# Computed binding of a nanobody to ribosomal RNA small subunit methyltransferase A

The target was ribosomal RNA small subunit methyltransferase A from Bacteria candidate phyla, possibly one domain of it, with residues numbered sequentially along each chain shown: MISLPDEIRQFCRNHGLRLNTDLGQHFLLDGSILDRIIETAQLRPVDTVVEIGPGVGVLTRELLKFAGSVIAIELDARMIPLLREFTGRDPKLNVVQGNALQIAMPESPYKVVANIPYHITSPLLRHLFLESKKPPTSLTLLIQREVAERICDTKDAGMLTILVGLFGTPKIVARVPPDAFLPPPKVDSAVLHIACFAEPLADGKTIERLFKLTKIGFGQKRKMLRNTLGTFQGVAERLAGLGIEQSRRPQTLSVQEWIALARAWPDDRDG

The starting binder was a nanobody: QVQLVESGGGLVQPGRSLRLSCAASGYINPNRQRAWYRQAPGKQRELVASIVGGGVINYADSVKGRFTISRDNGKNTVYLQMNSLKPEDTAVYYCNVNNGDYWGQGTQVTVSS

Predicted starting complex, target first:
Amino acid sequence: MISLPDEIRQFCRNHGLRLNTDLGQHFLLDGSILDRIIETAQLRPVDTVVEIGPGVGVLTRELLKFAGSVIAIELDARMIPLLREFTGRDPKLNVVQGNALQIAMPESPYKVVANIPYHITSPLLRHLFLESKKPPTSLTLLIQREVAERICDTKDAGMLTILVGLFGTPKIVARVPPDAFLPPPKVDSAVLHIACFAEPLADGKTIERLFKLTKIGFGQKRKMLRNTLGTFQGVAERLAGLGIEQSRRPQTLSVQEWIALARAWPDDRDG
Amino acid sequence: QVQLVESGGGLVQPGRSLRLSCAASGYINPNRQRAWYRQAPGKQRELVASIVGGGVINYADSVKGRFTISRDNGKNTVYLQMNSLKPEDTAVYYCNVNNGDYWGQGTQVTVSS
């Protein structure tokens, strides 16, 4: 039995694949990280998993051991035959050619488990939470460590922190150094798990207004609310009515404080 | 052995609609991916639309908003509703299962004034 790195190198060599950082693909080679991802996802035979960017299928093959169905979304059509071969043409696998940001997610319960291209982290989370009929029941993602840390940092919150916090509870479950990948990325990675709520913390109308407000509040780097939101008619009075001091910076507001502000915002003034 | 038979092609004027059907003889697991591809003269075959399970659907950019893929598992049939047809939609349309495991023989769609 050969090691995972040797198996991947041999598979790539046999199919004429060049591991090239210009393609933006980094194959996870560390079996202990794979095991951690699978353990964290808590997959059962009844589960449907959506995987974004499967590559040749290193993670996909592990998912197929535990999930009842895997839907892998792959942008590069040339990878699809390779993925199917690497996974032994497992009948539980469906490979969808396309851009995950433009594909509708399942309407039945599903989990997301993926080693995603790092540049799509934010738009993917927006797509899953804001643009899908049903958000996933959980996510287990391998992403840039810095991004995972921002998502989890409720005391120095950004827009991704608020987005994820509306839909679930994030947790970093493992830190992953560059040498776990081939080729190694330039940055550290992390395994992020999001346990999603059965319902988001606010309805869709409130969430839409919330993001209008957060875009304004976070629009100028670490400025006080008085210097961003407070410059708009009526907002200072609403902050005061909620007991939110205008001297606070947007990164200090909780998800619940943002929800309260969004609920206090009148609909007919959005116009 | 599964055989796929397309129907519903033909000659239509620009702006009109057609509905393609693909009936399968034999069993196809209802969770398996079904898809439509097309091939215009002198061009390579390209994905038009795909559907997996209960609603994972993808469209080529050139047809998004105009074409709708759907399926009826009881009839073992997949459909492509093609609205607002353009001359560049002229092609042979093929139905497909699971990234090429089965192909139909194709149905011609011609959009011409």

Structures and changes in binding alike were computed, not measured.

## CDR1 and the end of CDR2

The first design carried N31D, in CDR1. What N31D produced, where the target was concerned, was predicted to be tighter binding than that of the starting binder, and the mutation was carried forward into the parent sequence, the best design so far. Asn31 had made a backbone hydrogen bond to the target's Asn94, and Asp31 made the same one. Because a backbone bond does not depend directly on the side chain, the modelled contacts did not explain the gain.

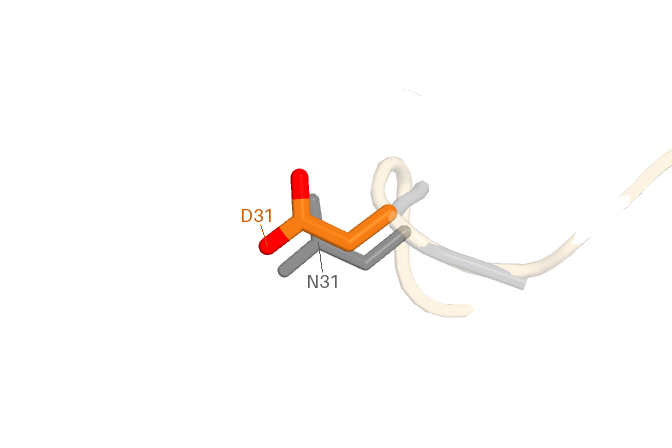
Close-up of N31D, with the old side chain in gray and the new one in orange; target residues would be blue, but none is close enough to be drawn. In every panel, a dashed line is a polar contact in that particular model; the text follows the consensus of the predictions, so the two can differ.

The next design combined V56E + N58D, both in CDR2. With V56E + N58D, the binder was predicted to bind the target far less avidly, and the parent sequence was kept. In the parent, Val56 rested against the target's Ile71 and Pro106, while the side chain of Asn58 hydrogen-bonded to the backbone of Gln97 and touched Ile103. With the two acids in place, the model could not settle on a reliable arrangement. A likely reason is that two negative charges were introduced beside largely nonpolar target side chains, though the pair did not show which acid mattered more.

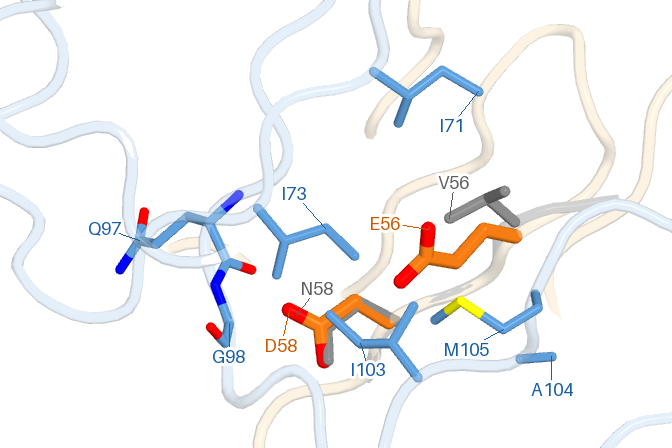
Close-up of V56E + N58D, laid onto the earlier design's pose, with Ile71, Ile73, Gln97, Gly98, Ile103, Ala104 and Met105 of the target.

Attention then returned to CDR1 with Q33L. As for Q33L on this binder, the prediction was that it bound the target more tightly, and Leu33 joined Asp31 in the parent sequence. Gln33 had made a backbone hydrogen bond to the target's Asn94, a side-chain hydrogen bond to the backbone of Val95, and contact with Val96. Leu33 kept only the backbone bond. The contacts alone would not have suggested an improvement. One possible reason is that a nonpolar side chain was better suited to the neighborhood of Val96 than a polar amide.

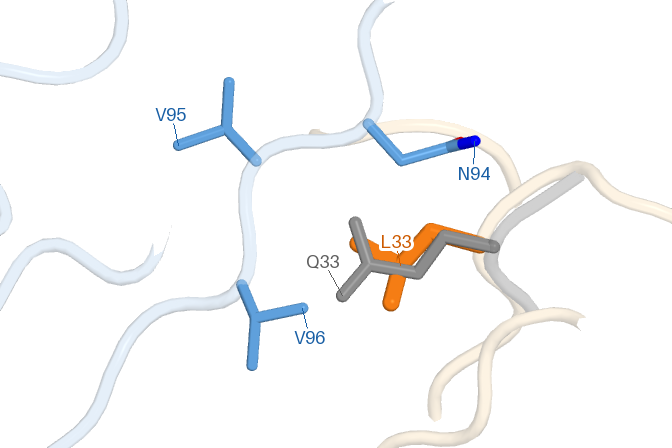
Close-up of Q33L, with Asn94, Val95 and Val96 of the target.

## CDR3 and the tip of CDR2

D31L + N99K paired a CDR1 mutation with one in CDR3. Applied to the parent sequence, D31L + N99K was predicted to disfavor binding strongly, so neither was kept. Asp31 had contributed its backbone bond to Asn94. Asn99 had lain against the target's Ile80 and Arg84, with its side chain hydrogen-bonded to the backbone of Val95. The variant gave no dependable placement for either new residue. Lysine would have brought a positive charge towards Arg84, a plausible source of repulsion, but the loss could not be assigned to one mutation.

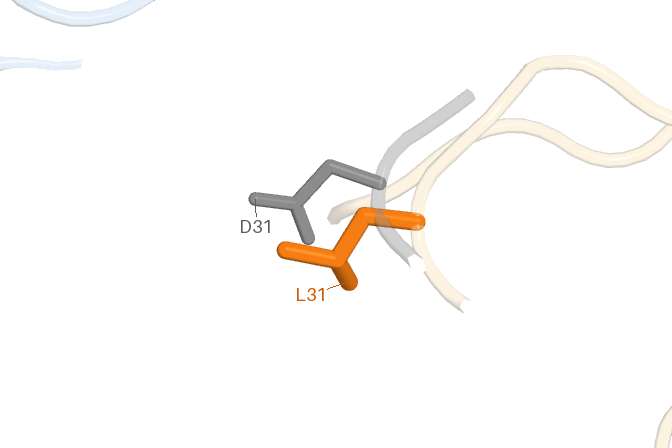
Close-up of D31L from the D31L + N99K design, laid onto the earlier design's pose; no target residue is close enough to be drawn.

N99F tested the CDR3 position by itself. In silico, the N99F variant's affinity declined sharply relative to the parent sequence, which therefore stood. Phe99 still lay against Ile80 and Arg84 and reached Pro81 as well, but the side-chain hydrogen bond to the backbone of Val95 was gone. Elsewhere, Leu33 gained contact with Asn94 and Val96, and Asn98 gained a hydrogen bond to Arg84. These additions did not rescue the prediction, which suggests that the polar bond lost with asparagine was worth more than the extra aromatic contact.

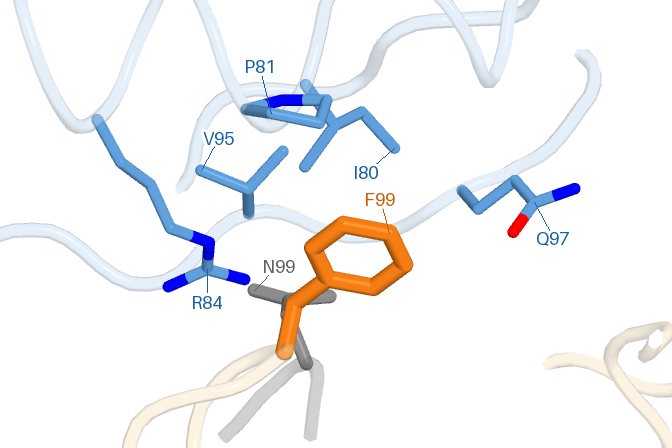
Close-up of N99F, with Ile80, Pro81, Arg84, Val95 and Gln97 of the target.

G55V + V56I altered two neighbors in CDR2. The pair was flagged for a possible affinity loss, predicted to be plain but not drastic, and the parent sequence was retained. Gly55 had only grazed the target's Ala104 and Met105, whereas Val55 rested against Glu107. Ile56 preserved the contacts of Val56 with Ile71 and Pro106. Leu33 again gained contact with Asn94 and Val96, but the binder's Arg32 lost hydrogen bonds to Asn94 and to the backbone of Leu93, and Val52 lost its contact with Ile71. A nonpolar valine beside the charged Glu107 may have been a poor match, although the two mutations were not separated.

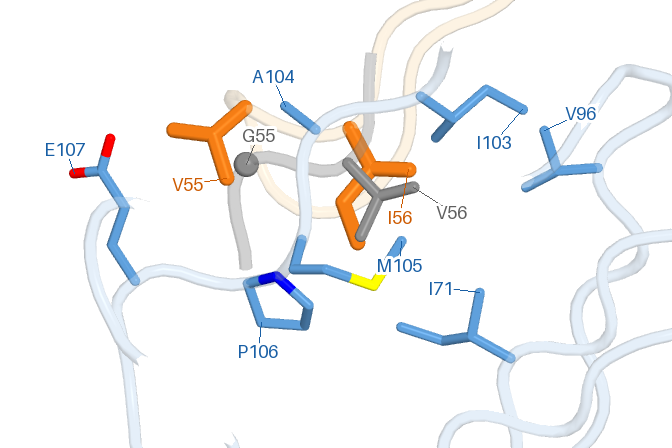
Close-up of G55V + V56I, with Ile71, Val96, Ile103, Ala104, Met105, Pro106 and Glu107 of the target.

N98S + D101E returned to CDR3. What N98S + D101E produced, where the target was concerned, was predicted to be much weaker binding, and the parent sequence was unchanged. Asn98 had made a backbone hydrogen bond to Arg84, and Asp101 a salt bridge with the same target residue. Ser98 merely brushed Arg84, and Glu101 had no lasting contact with the target. Arg32 also lost its hydrogen bonds to Asn94 and to the backbones of Pro91 and Leu93. Glutamate carries the same charge as aspartate on a longer side chain, so its different reach may have cost the salt bridge. The share due to N98S remained unknown.

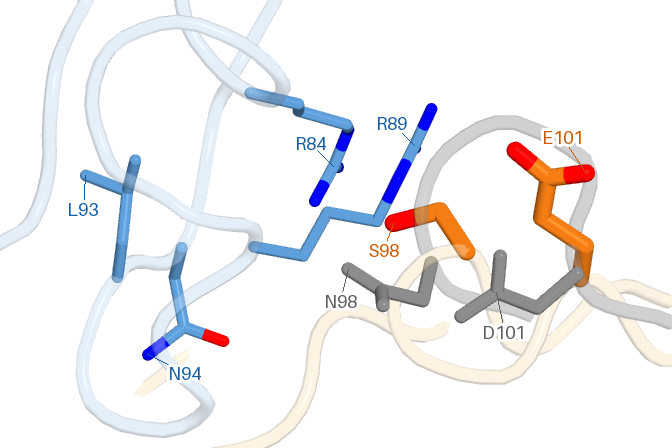
Close-up of N98S + D101E, with Arg84, Arg89, Leu93 and Asn94 of the target.

## The length of CDR2

G54Y + G55I replaced two adjacent glycines. With G54Y + G55I, the binder was predicted to bind the target far less avidly, and the glycines stayed. Gly54 had exchanged a backbone-to-backbone hydrogen bond with the target's Glu107, and Gly55 had made only light contact with Ala104 and Met105. Neither replacement could be positioned with confidence. Two bulky side chains in place of none may have been too large for this part of the interface, but the pair did not reveal whether one alone was responsible.

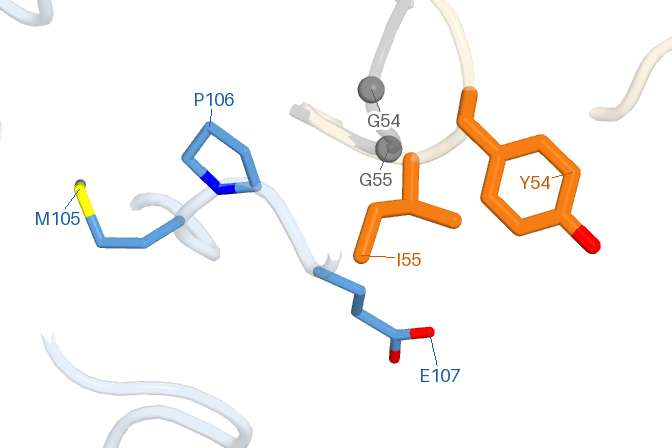
Close-up of G54Y + G55I, with Met105, Pro106 and Glu107 of the target.

V52G removed a side chain from the same loop. As for V52G on this binder, the prediction was that it bound the target far more loosely, so Val52 was kept. Val52 had nestled against the target's Ile71 and Asn94, and the variant yielded no trustworthy pose. Glycine has no side chain with which to replace that nonpolar contact, which probably accounts for much of the loss.

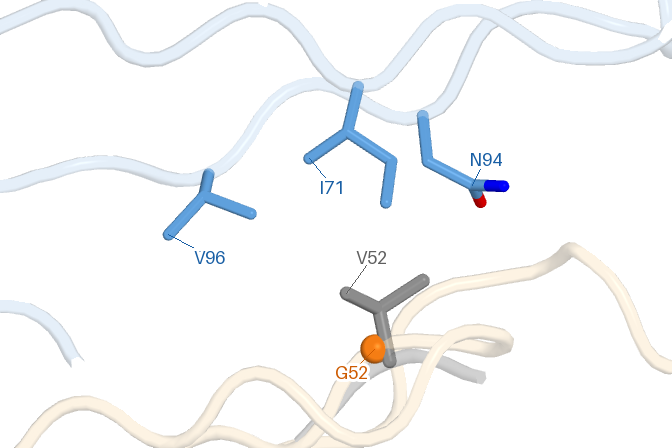
Close-up of V52G, laid onto the earlier design's pose, with Ile71, Asn94 and Val96 of the target.

I57W enlarged a residue further along CDR2. Applied to the parent sequence, I57W was predicted to be binding-neutral, and it was not carried forward. Ile57 had touched the target's Ile103 and Ala104 only lightly, while Trp57 lay more firmly against Ala104. The larger aromatic surface apparently found too little additional target surface to matter.

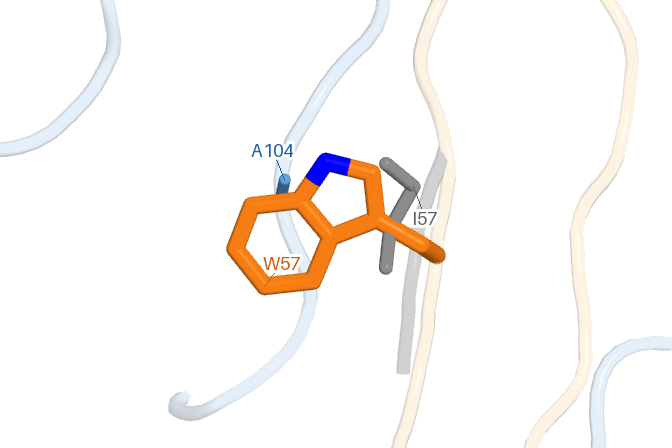
Close-up of I57W, with Ala104 of the target.

G54Y was then examined without a change at Gly55. In silico, the G54Y variant's affinity was on par with the parent sequence, which was left as it was. Tyr54 had no stable contact with the target, and the backbone bond to Glu107 disappeared, so that bond seemed dispensable. The comparison also suggested that the large loss predicted for G54Y + G55I came from G55I or from the combination, not from G54Y by itself.

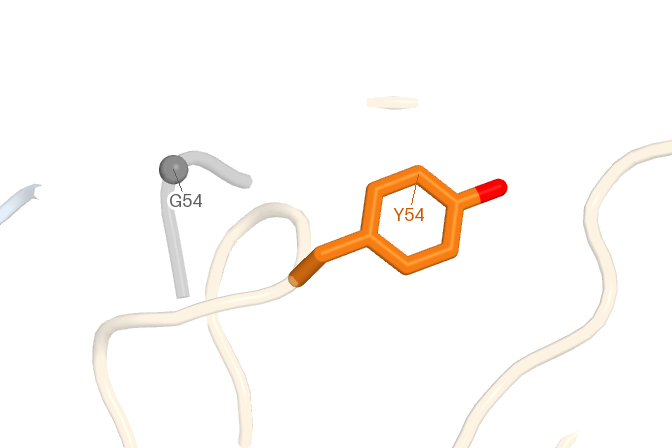
Close-up of G54Y, with the old binder laid onto the new pose; no target residue is close enough to be drawn.

## From CDR1 across to CDR3

R32Q + N58S joined a CDR1 mutation to one in CDR2. The pair was flagged for a possible affinity gain, predicted to be plain, and both mutations entered the parent sequence. Arg32 had hydrogen-bonded to Asn94 and to the backbones of Pro91 and Leu93, but it also sat near the target's Arg84, a residue of like charge. Gln32 made only slight contact with Asn94. Ser58 retained both the side-chain hydrogen bond to the backbone of Gln97 and the contact with Ile103. Relief of repulsion between the two arginines may have outweighed the lost bonds, but the contribution of each mutation was not isolated.

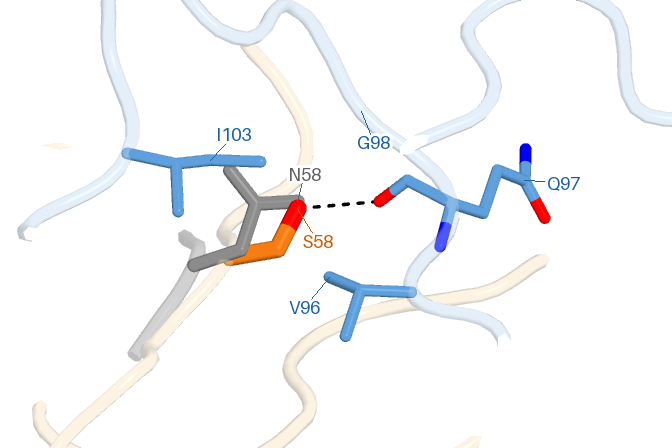
Close-up of N58S from the R32Q + N58S design, with Val96, Gln97, Gly98 and Ile103 of the target.

N99R placed another charged residue in CDR3. What N99R produced, where the target was concerned, was predicted to be much weaker binding, and Asn99 remained. In the parent, Asn99 touched Ile80 and Arg84, made a backbone hydrogen bond to Arg84, and used its side chain to bond to the backbone of Val95. Arg99 could not be placed reliably. Repulsion from the target's Arg84 was a likely contributor, as it may have been for lysine.

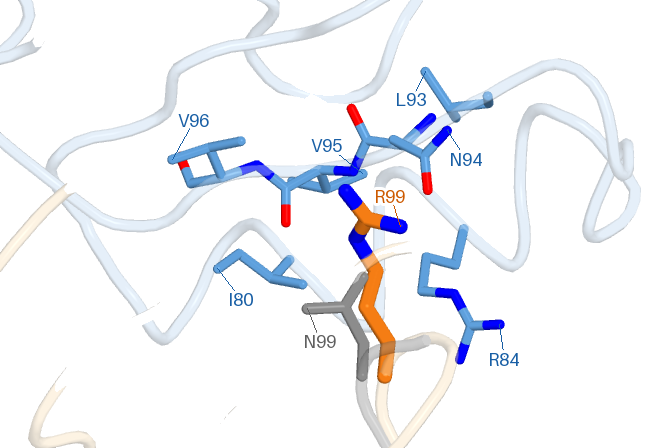
Close-up of N99R, laid onto the earlier design's pose, with Ile80, Arg84, Leu93, Asn94, Val95 and Val96 of the target.

G53R lengthened a residue at the tip of CDR2. With G53R, the binder was predicted to bind the target just as before, and the parent sequence was kept. Gly53 had come only marginally close to the target's Ile71, and Arg53 formed no durable contact, so there was little at this position to lose or gain.

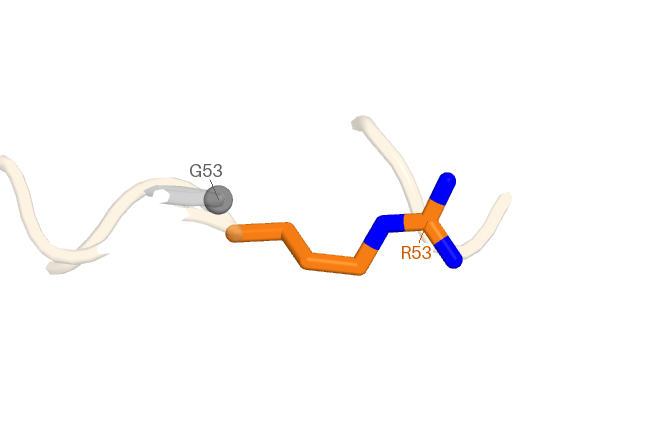
Close-up of G53R; no target residue is close enough to be drawn.

S50T made a small change at the start of CDR2. As for S50T on this binder, the prediction was that it bound the target more loosely, and Ser50 was retained. Ser50 had skimmed the target's Val96, whereas Thr50 sat squarely against it, and Leu33 gained contact with Val96 too. The contacts therefore did not explain the loss.

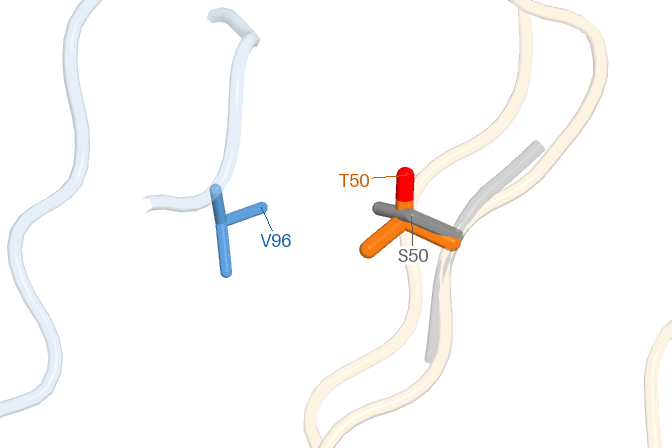
Close-up of S50T, with Val96 of the target.

The best design overall thus carried N31D + R32Q + Q33L + N58S, and its predicted binding was far stronger than that of the starting binder: QVQLVESGGGLVQPGRSLRLSCAASGYINPDQLRAWYRQAPGKQRELVASIVGGGVISYADSVKGRFTISRDNGKNTVYLQMNSLKPEDTAVYYCNVNNGDYWGQGTQVTVSS

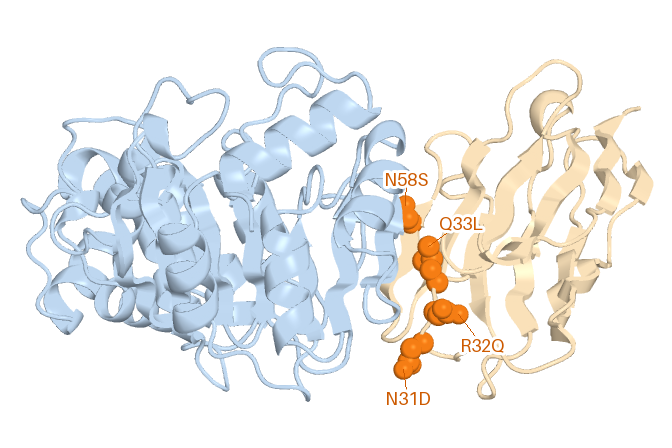
The whole final complex, with the target in pale blue, the binder in pale orange, and the side chains that differ from the start shown as orange spheres.

## What this target wants from a binder

The predictions favored a binder that met the target's Asn94–Gln97 stretch with CDR1 and CDR2 and its Arg84 with CDR3. In CDR1, they favored aspartate at position 31 and leucine at 33, while glutamine at 32 was supported only alongside N58S.

In CDR2, position 52 called for a nonpolar side chain against Ile71 and Asn94. Valine served at 56, where isoleucine kept the same contacts but was tried only with G55V. A small polar residue, serine or asparagine, suited 58. Acids at 56 and 58 are best avoided, although they were tested only together. Gly55 is best left alone, since both designs that replaced it were predicted to lose affinity, each with a second mutation present. Ser50 also appeared preferable to threonine, while positions 53, 54 and 57 tolerated the single changes tried.

In CDR3, asparagine at 99 was the clearest requirement: phenylalanine and arginine each brought a large predicted loss, as did lysine in combination. Positive charge facing Arg84 is best avoided. Aspartate at 101 matched that arginine with a salt bridge, and keeping it together with Asn98 is the cautious choice, because the two were changed only as a pair.